The surface this binder covers is the exposed edge of a small β-sheet, together with a neighbouring helix and loop, on the beta subunit of phenylalanine–tRNA ligase from Salmonella enterica I. Hydrophobic side chains and open backbone lie there among charged residues. The 93-residue minibinder meets them mainly with its first and fourth helices.

Target sequence: MVVRWCLNWNGISSQTVSCRRRGEISRFPANRRDIAVVVAENVPAADILSECKKVGVNQVVGVNLFDVYRGKGVAEGYKSLAISLILQDTNRTLEEEEIAATVAKCVEALKERFQASLRD

Starting binder: SEFRNPEAELPNLFWRLGLYDPEQGRIRLSEAERRRLLDRAAEEVRRGYPEAERERMLAAYRERVASIDPARMLEVLRVQAELERDEIERALQ

Modelled complex:
């Protein structure tokens, strides 16, 4: 997942932004935690993902949206976003408590800034 | 890799197989592309799961690939592309 943002549809199409990725690749395990948050429809999903990435700097190396749901259990005018947080450190293996604390920090930031609620 | 939740992995498979065009904002999801998704999922399941769990996980991938809502998947992929484009633009400044 380290270099995802340079892909295009068929690999031969020109791109408007040249992909230049020159960062450290970690030798330590990545950890994934999935969350689902409910936000008002007018909150851009990209802002939610960006906030997680910003809050989790140095430990959250990937933030992946994998579903947007508007069916049963989600009030009209709202949407549920299913998000994977990929956590990793280039210098060490992350402890479980540290992973949980980072995820909690992301969730709290979303609640505070976007009035998000966590969906179980 | 971390091939544990079919729902979470499907957008990544679209990216890896070139089934989403971020410039045009379109996906390809014919029967041929669904087969490619399943073939790749089978390869990853074989690598990432113990023998006892493989058939169960393959069945889960078959169900998820058959039930992909193209509009929901496209919405997901467009958001991911927007975030990554913004990060690239910030890095270039």
């Amino acid at each position: 997942m380290v270099v995802r943002w340079c892909l295009n549809w068929n690999g031969i199409s020109s791109q408007t932004v040249s992909c230049r990725r020159r960062g450290e690749i970690s030798r330590f395990p990545a950890n994934r935690r999935d969350i689902a948050v409910v936000v008002a429809e007018n909150v851009p999903a990209a802002d939610i993902l960006s906030e997680c990435k910003k809050v989790g700097v140095n430990q959250v190396v990937g933030v992946n949206l994998f579903d947007v749901y508007r069916g049963k259990g989600v009030a009209e005018g709202y949407k549920s976003l299913a998000i994977s947080l990929i956590l990793q450190d280039t210098n060490r293996t992350l402890e479980e408590e540290e992973i949980a604390a980072t995820v909690a920090k992301c969730v709290e930031a979303l609640k505070e800034r976007f009035q998000a609620s966590l969906r179980d | 890799s971390e091939f544990r939740n079919p729902e979470a992995e499907l957008p990544n498979l679209f990216w890896r197989l070139g089934l989403y065009d971020p410039e045009q904002g379109r996906i390809r999801l014919s029967e041929a592309e669904r087969r490619r998704l399943l073939d790749r999922a089978a390869e990853e399941v074989r690598r990432g799961y113990p023998e006892a769990e493989r058939e169960r996980m393959l069945a889960a991938y078959r169900e998820r690939v058959a039930s992909i809502d193209p509009a929901r998947m496209l919405e997901v992929l467009r958001v991911q592309a927007e975030l990554e484009r913004d990060e690239i633009e910030r890095a270039l400044q």

Nothing here was measured in a lab: the structures are computed, and each effect is judged by how a prediction model rates the interface. Every step makes one or more replacements in the template, meaning the best design so far, and is compared with it.

Is A8G predicted to compromise binding relative to the template? Yes, it compromises it. The binder's A8, in the first helix, rests against the target's F66. Glycine only grazes F66 and the target's R32, and the binder shifts. Losing the methyl group probably costs both packing and helix stability.

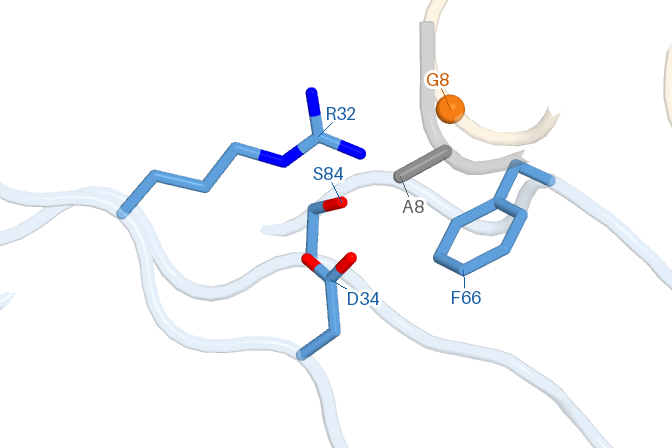
A8G, with the old side chain in gray, the new one in orange and the target's R32, D34, F66 and S84 in blue. Only one of the repeated predictions is pictured each time, with dashes for its possible hydrogen bonds; a bond that most other predictions lack is treated as absent in the text.

With V76Y, is predicted binding tightened or loosened? Greatly loosened, by the look of it. The binder's V76, in the fourth helix, sits against the target's strand at L65, F66 and D67. With tyrosine, the model cannot place the binder reliably. The ring is probably too large for a spot where helix and strand lie so close.

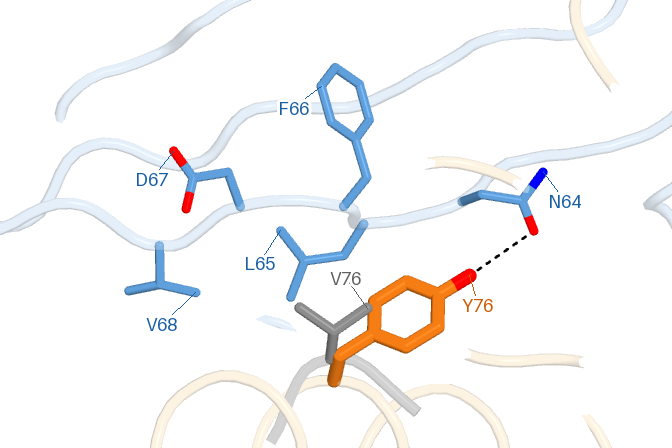
V76Y beside the target's strand from N64 to V68.

Suppose E84M were present. Would the model make this a poorer binder? No, about as good as before, and the template stays. The binder's E84 forms a salt bridge with the target's R4 and lies against its W5. Methionine meets the target's I12 instead, in a shifted pose that drops some other fourth-helix contacts. The salt bridge appears dispensable.

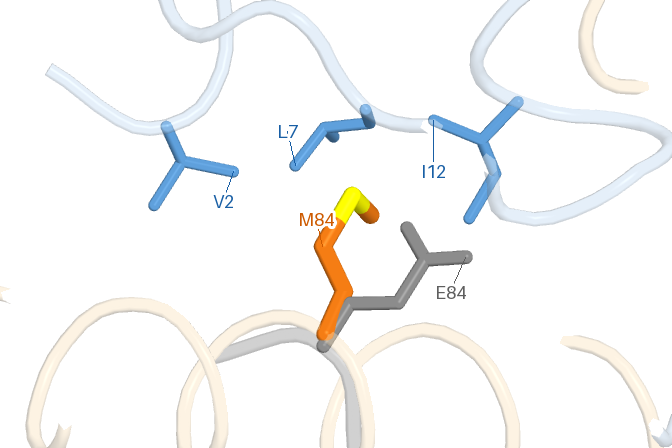
E84M near the target's V2, L7 and I12, with the old binder laid onto the new pose.

Rate L19M as positive, negative or null for predicted affinity. Null, most likely, so it is not adopted. Neither leucine nor methionine in this binder loop makes lasting contact with the target. The pose moves somewhat, but one flexible hydrophobic side chain seems to serve as well as the other.

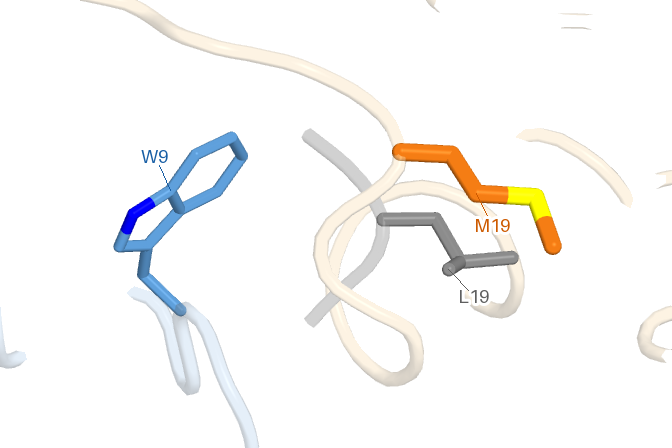
L19M shown with the target's W9.

Is the R72Q variant expected to hold onto the target as well as before? No, it holds on less well. The binder's R72, in the fourth helix, forms a salt bridge with the target's D67 and a hydrogen bond to the backbone of its V68. Glutamine, shorter and uncharged, hardly reaches either, and the pose shifts. Arginine's length and charge both seem useful here.

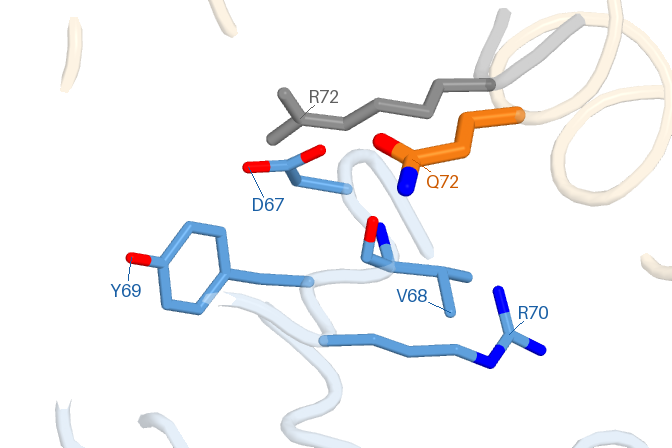
R72Q with the target's D67, V68, Y69 and R70.

Does A8V+E75Y compromise modelled binding? Yes, it falls below the template. Valine at binder position 8 still leans on the target's F66. Tyrosine at 75 keeps glutamate's contact with the target's V68, adds its A45 and L65, and hydrogen-bonds to its K79, but gives up a salt bridge with its R70. That loss may outweigh the new packing, or valine may suit the helix poorly; the pair cannot tell us which.

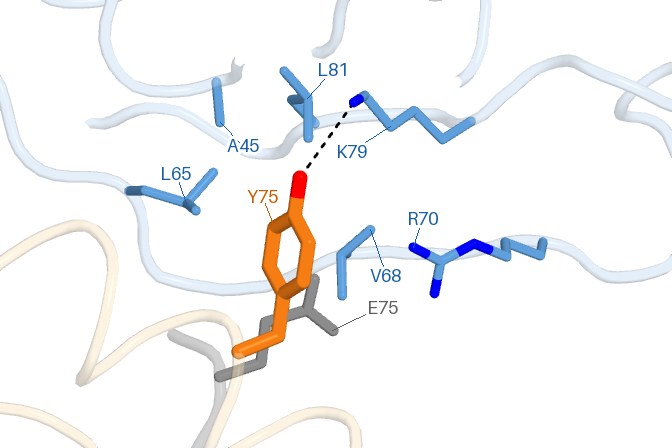
E75Y among the target's A45, L65, V68, R70 and K79.

With E7F+G18L, does the computed binding tighten or loosen? It appears to loosen sharply, and no dependable pose emerges. In the template, the binder's E7 lies against the target's F66, while its loop residue G18 brushes the target's W9 and N10. Phenylalanine could crowd F66, or leucine could distort a loop that needs glycine's flexibility. Either might be responsible.

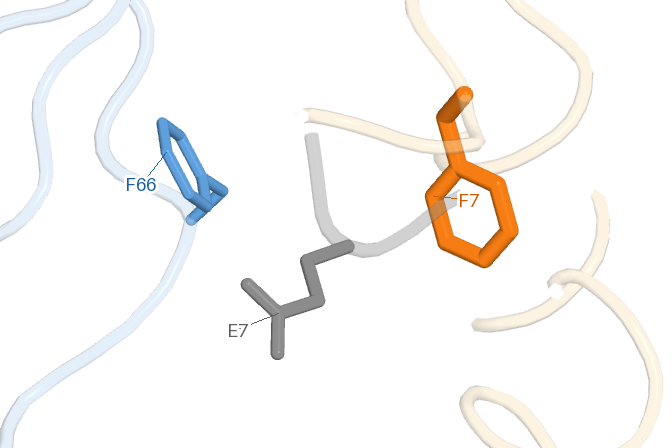
E7F by the target's F66, with the variant laid onto the earlier design's pose.

Suppose E9P+L19V were present. Would the binder be predicted to do worse? Yes, far worse, with no settled position on the target. The binder's E9 forms a salt bridge with the target's R32, whereas L19 has no regular partner. Proline removes the charge and may disturb the first helix, making it the likelier cause, though valine is not tested alone.

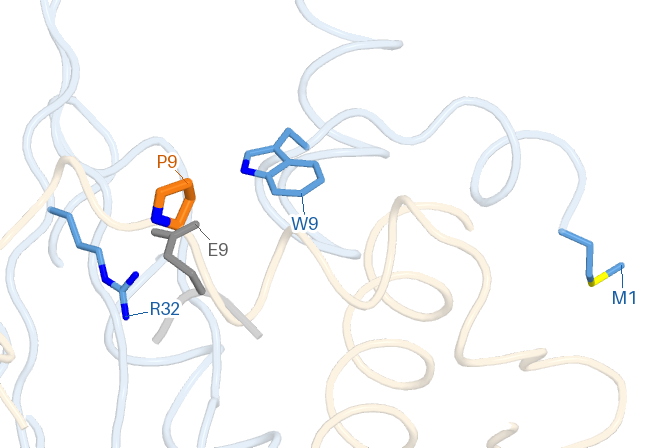
E9P with the target's M1, W9 and R32.

Is V79A positive, negative or null for expected affinity? Negative, most likely. The binder's V79 fits against the target's A45 and L65, where the target's helix meets its sheet. Alanine scarcely touches them, and the binder moves. The smaller side chain probably leaves this hydrophobic hollow underfilled.

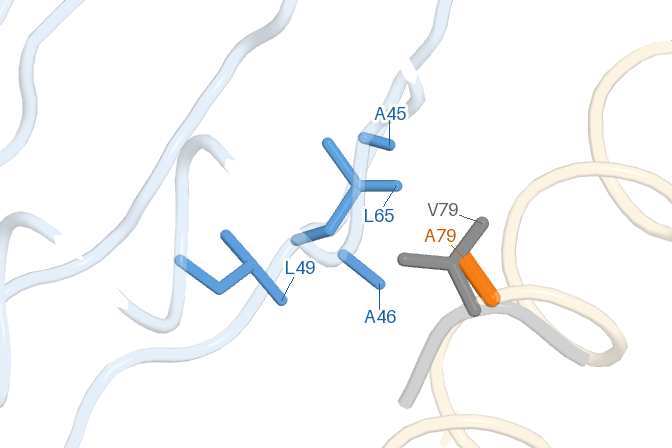
V79A facing the target's A45, A46, L49 and L65.

In the model, does the V76K+L83I variant still hold on as well as before? No, far less well, and its placement becomes uncertain. Lysine puts a long, charged side chain where the binder's V76 nestles against the target's strand. Isoleucine reshapes the side chain that meets the target's L49. Given the tyrosine result at 76, lysine is the stronger suspect, but isoleucine may contribute.

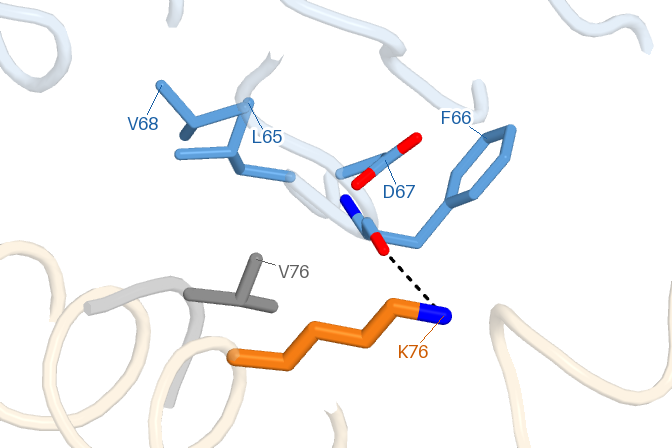
V76K against the target's L65, F66, D67 and V68.

Would P11Y+E75N be expected to compromise binding? Yes, severely, leaving no trustworthy pose. The binder's P11 is among the first-helix residues resting on the target's F66, and tyrosine would need much more room. Asparagine at 75 cannot make glutamate's salt bridge with the target's R70. Both are plausible costs, and this step does not separate them.

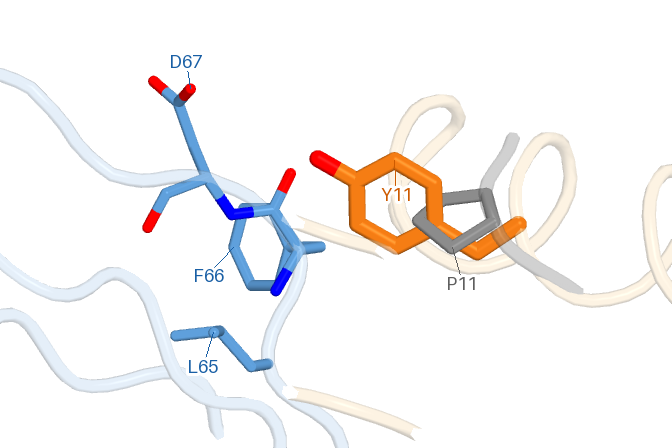
P11Y near the target's L65, F66 and D67, with the variant laid onto the earlier design's pose.

With N12G, is modelled binding tightened or loosened? Tightened, by the look of it, and this variant becomes the template. The binder's N12, in the first helix, lies against the target's M1. Glycine only skims the target's W9, and the pose adjusts. The contacts do not explain the gain, though removing the side chain may make room for the target's N-terminal segment.

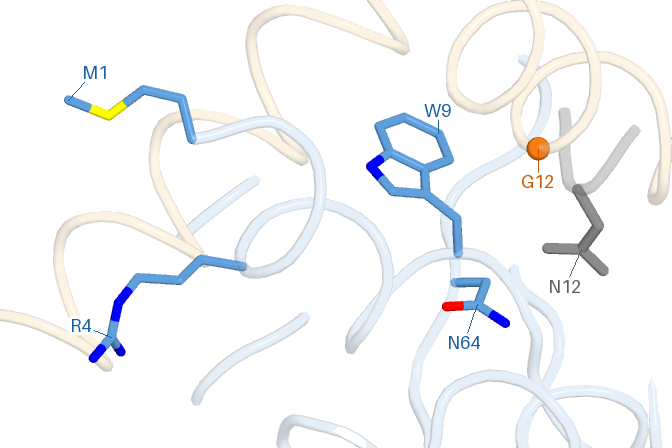
N12G with the target's M1, R4, W9 and N64.

Suppose E7Q+A81L were present. Would this be a poorer binder in the prediction? No, a better one, and both replacements join the template. The binder's E7 now lies close to the target's D67, acid beside acid. Glutamine keeps the packing on the target's F66 and hydrogen-bonds to D67. At binder position 81, alanine touches the target's W5, while leucine has no consistent contact. The shifted pose also brings the binder's R4 near the target's like-charged R32. Relief of the acid repulsion is an appealing explanation, but neither replacement is tested alone.

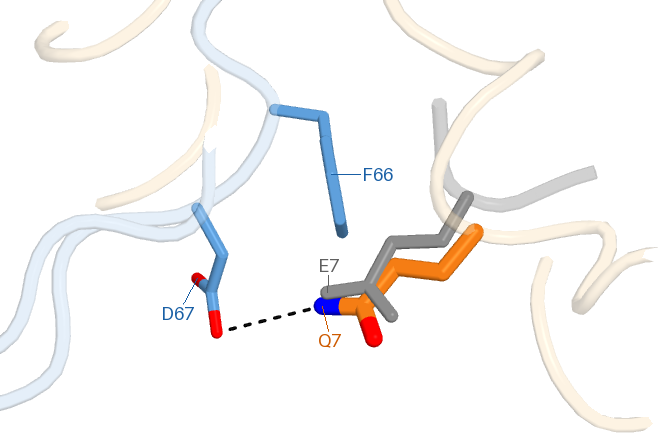
E7Q next to the target's F66 and D67.

How does E75K+L92S rate for predicted affinity: positive, negative or null? Strongly negative, most likely. Lysine at binder position 75 loses the target's V68 and R70 and lies against its D67, with the binder in a different pose. Position 92, at the end of the fourth helix, stays clear of the target with either residue. Reversing the charge opposite R70 is the probable cause, although serine could affect the binder's own fold.

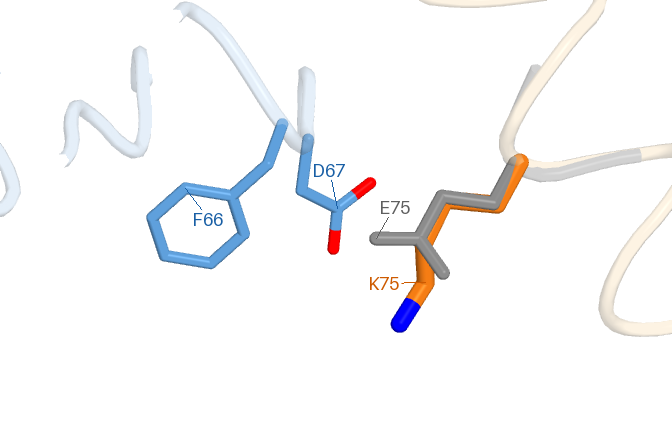
E75K near the target's F66 and D67, with the old binder laid onto the new pose.

Is the V76T variant predicted to keep its hold on the target? No, it holds on less well. Threonine still meets the target's L65 and F66 but loses its D67 as the pose shifts. It is nearly valine's shape, with a hydroxyl in place of a methyl. Together with the tyrosine and lysine variants, this suggests that binder position 76 needs to be both compact and nonpolar.

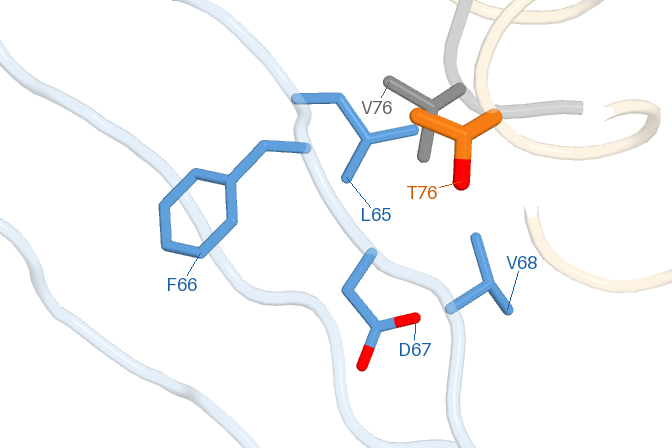
V76T with the target's strand from L65 to V68.

Does L83F compromise computed binding relative to the template? No, it is an improvement and is carried forward. The binder's L83 lies on the target's helix at L49 and S50. Phenylalanine keeps those contacts and extends to the target's K53 and V63. The shifted pose loses a salt bridge between the binder's E87 and K53, but the broader packing seems to more than repay it.

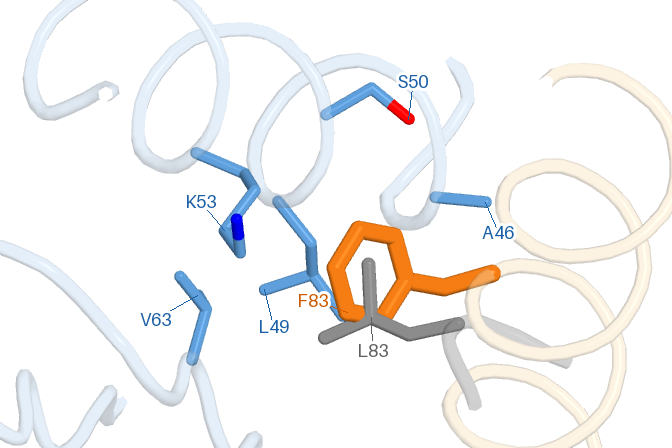
L83F among the target's A46, L49, S50, K53 and V63.

With R16I, is binding predicted to tighten or loosen? It seems to loosen a great deal. The binder's R16 only brushes the target's I12, and isoleucine makes no steady contact, so the local change explains little. However, the pose shifts: the binder's Q7 and P11 both leave the target's F66, and Q7 loses its hydrogen bond to the target's D67. Arginine may help position the first helix indirectly.

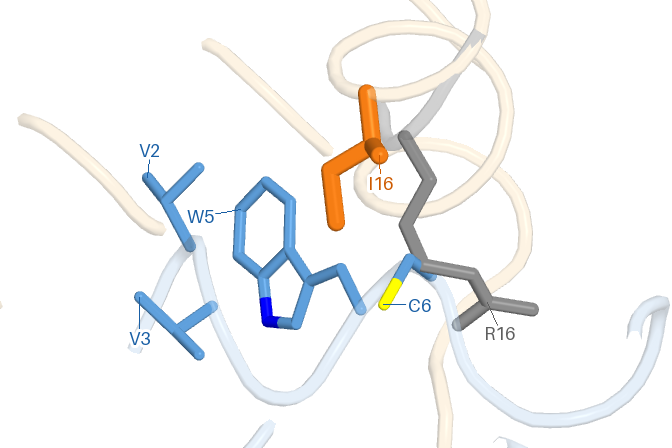
R16I with the target's V2, V3, W5 and C6, the old binder laid onto the new pose.

Suppose E23D were present. Would the model call this a poorer binder? No, about as good as before, so the template is unchanged. This binder loop position has no persistent contact with the target as either residue. Aspartate keeps the charge and only shortens the side chain, presumably giving the interface little reason to respond.

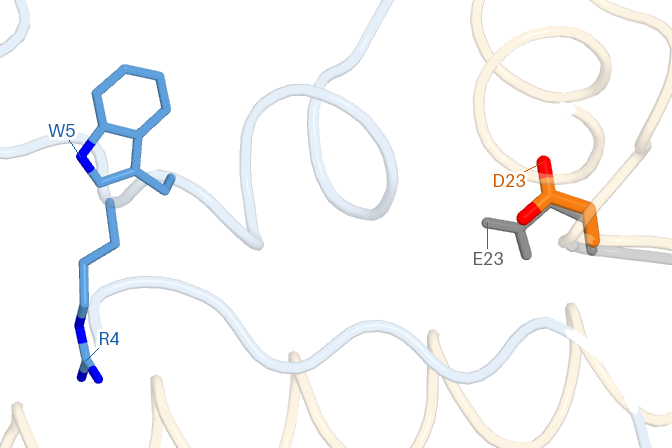
E23D shown with the target's R4 and W5.

The best design overall carries E7Q+N12G+A81L+L83F. It is predicted to bind far better than the starting design, and its interface is modelled with confidence.

Final binder: SEFRNPQAELPGLFWRLGLYDPEQGRIRLSEAERRRLLDRAAEEVRRGYPEAERERMLAAYRERVASIDPARMLEVLRVQLEFERDEIERALQ

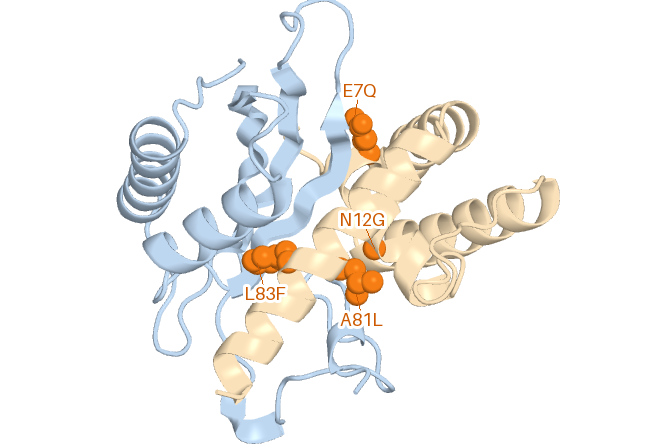
The whole final complex, with the target in pale blue, the binder in pale orange and the side chains that differ from the start as orange spheres.

For this target, the predictions favor a helix with closely sized hydrophobic side chains: compact valine at binder position 76 against the target's L65 to D67, valine over alanine at 79 by its A45 and L65, and phenylalanine at 83 across its L49, S50, K53 and V63. Charged partners flank this core, with the binder's R72 meeting the target's D67 and its E75 meeting the target's R70, though 75 is only ever varied alongside another position. The binder's Q80, never varied, hydrogen-bonds to the target's exposed strand backbone.

On the first helix, the favored arrangement gathers the binder's Q7, A8 and P11 around the target's F66, with a neutral hydrogen-bonding group beside its D67. It keeps the binder's E9 opposite the target's R32, with glycine at 12 and arginine at 16. Binder positions 19, 23 and 84 tolerate the single replacements tried. The predictions argue against bulk or polarity at 76, trimming 8, 72 or 79, isoleucine at 16 and, less certainly, removing the negative charge at 75.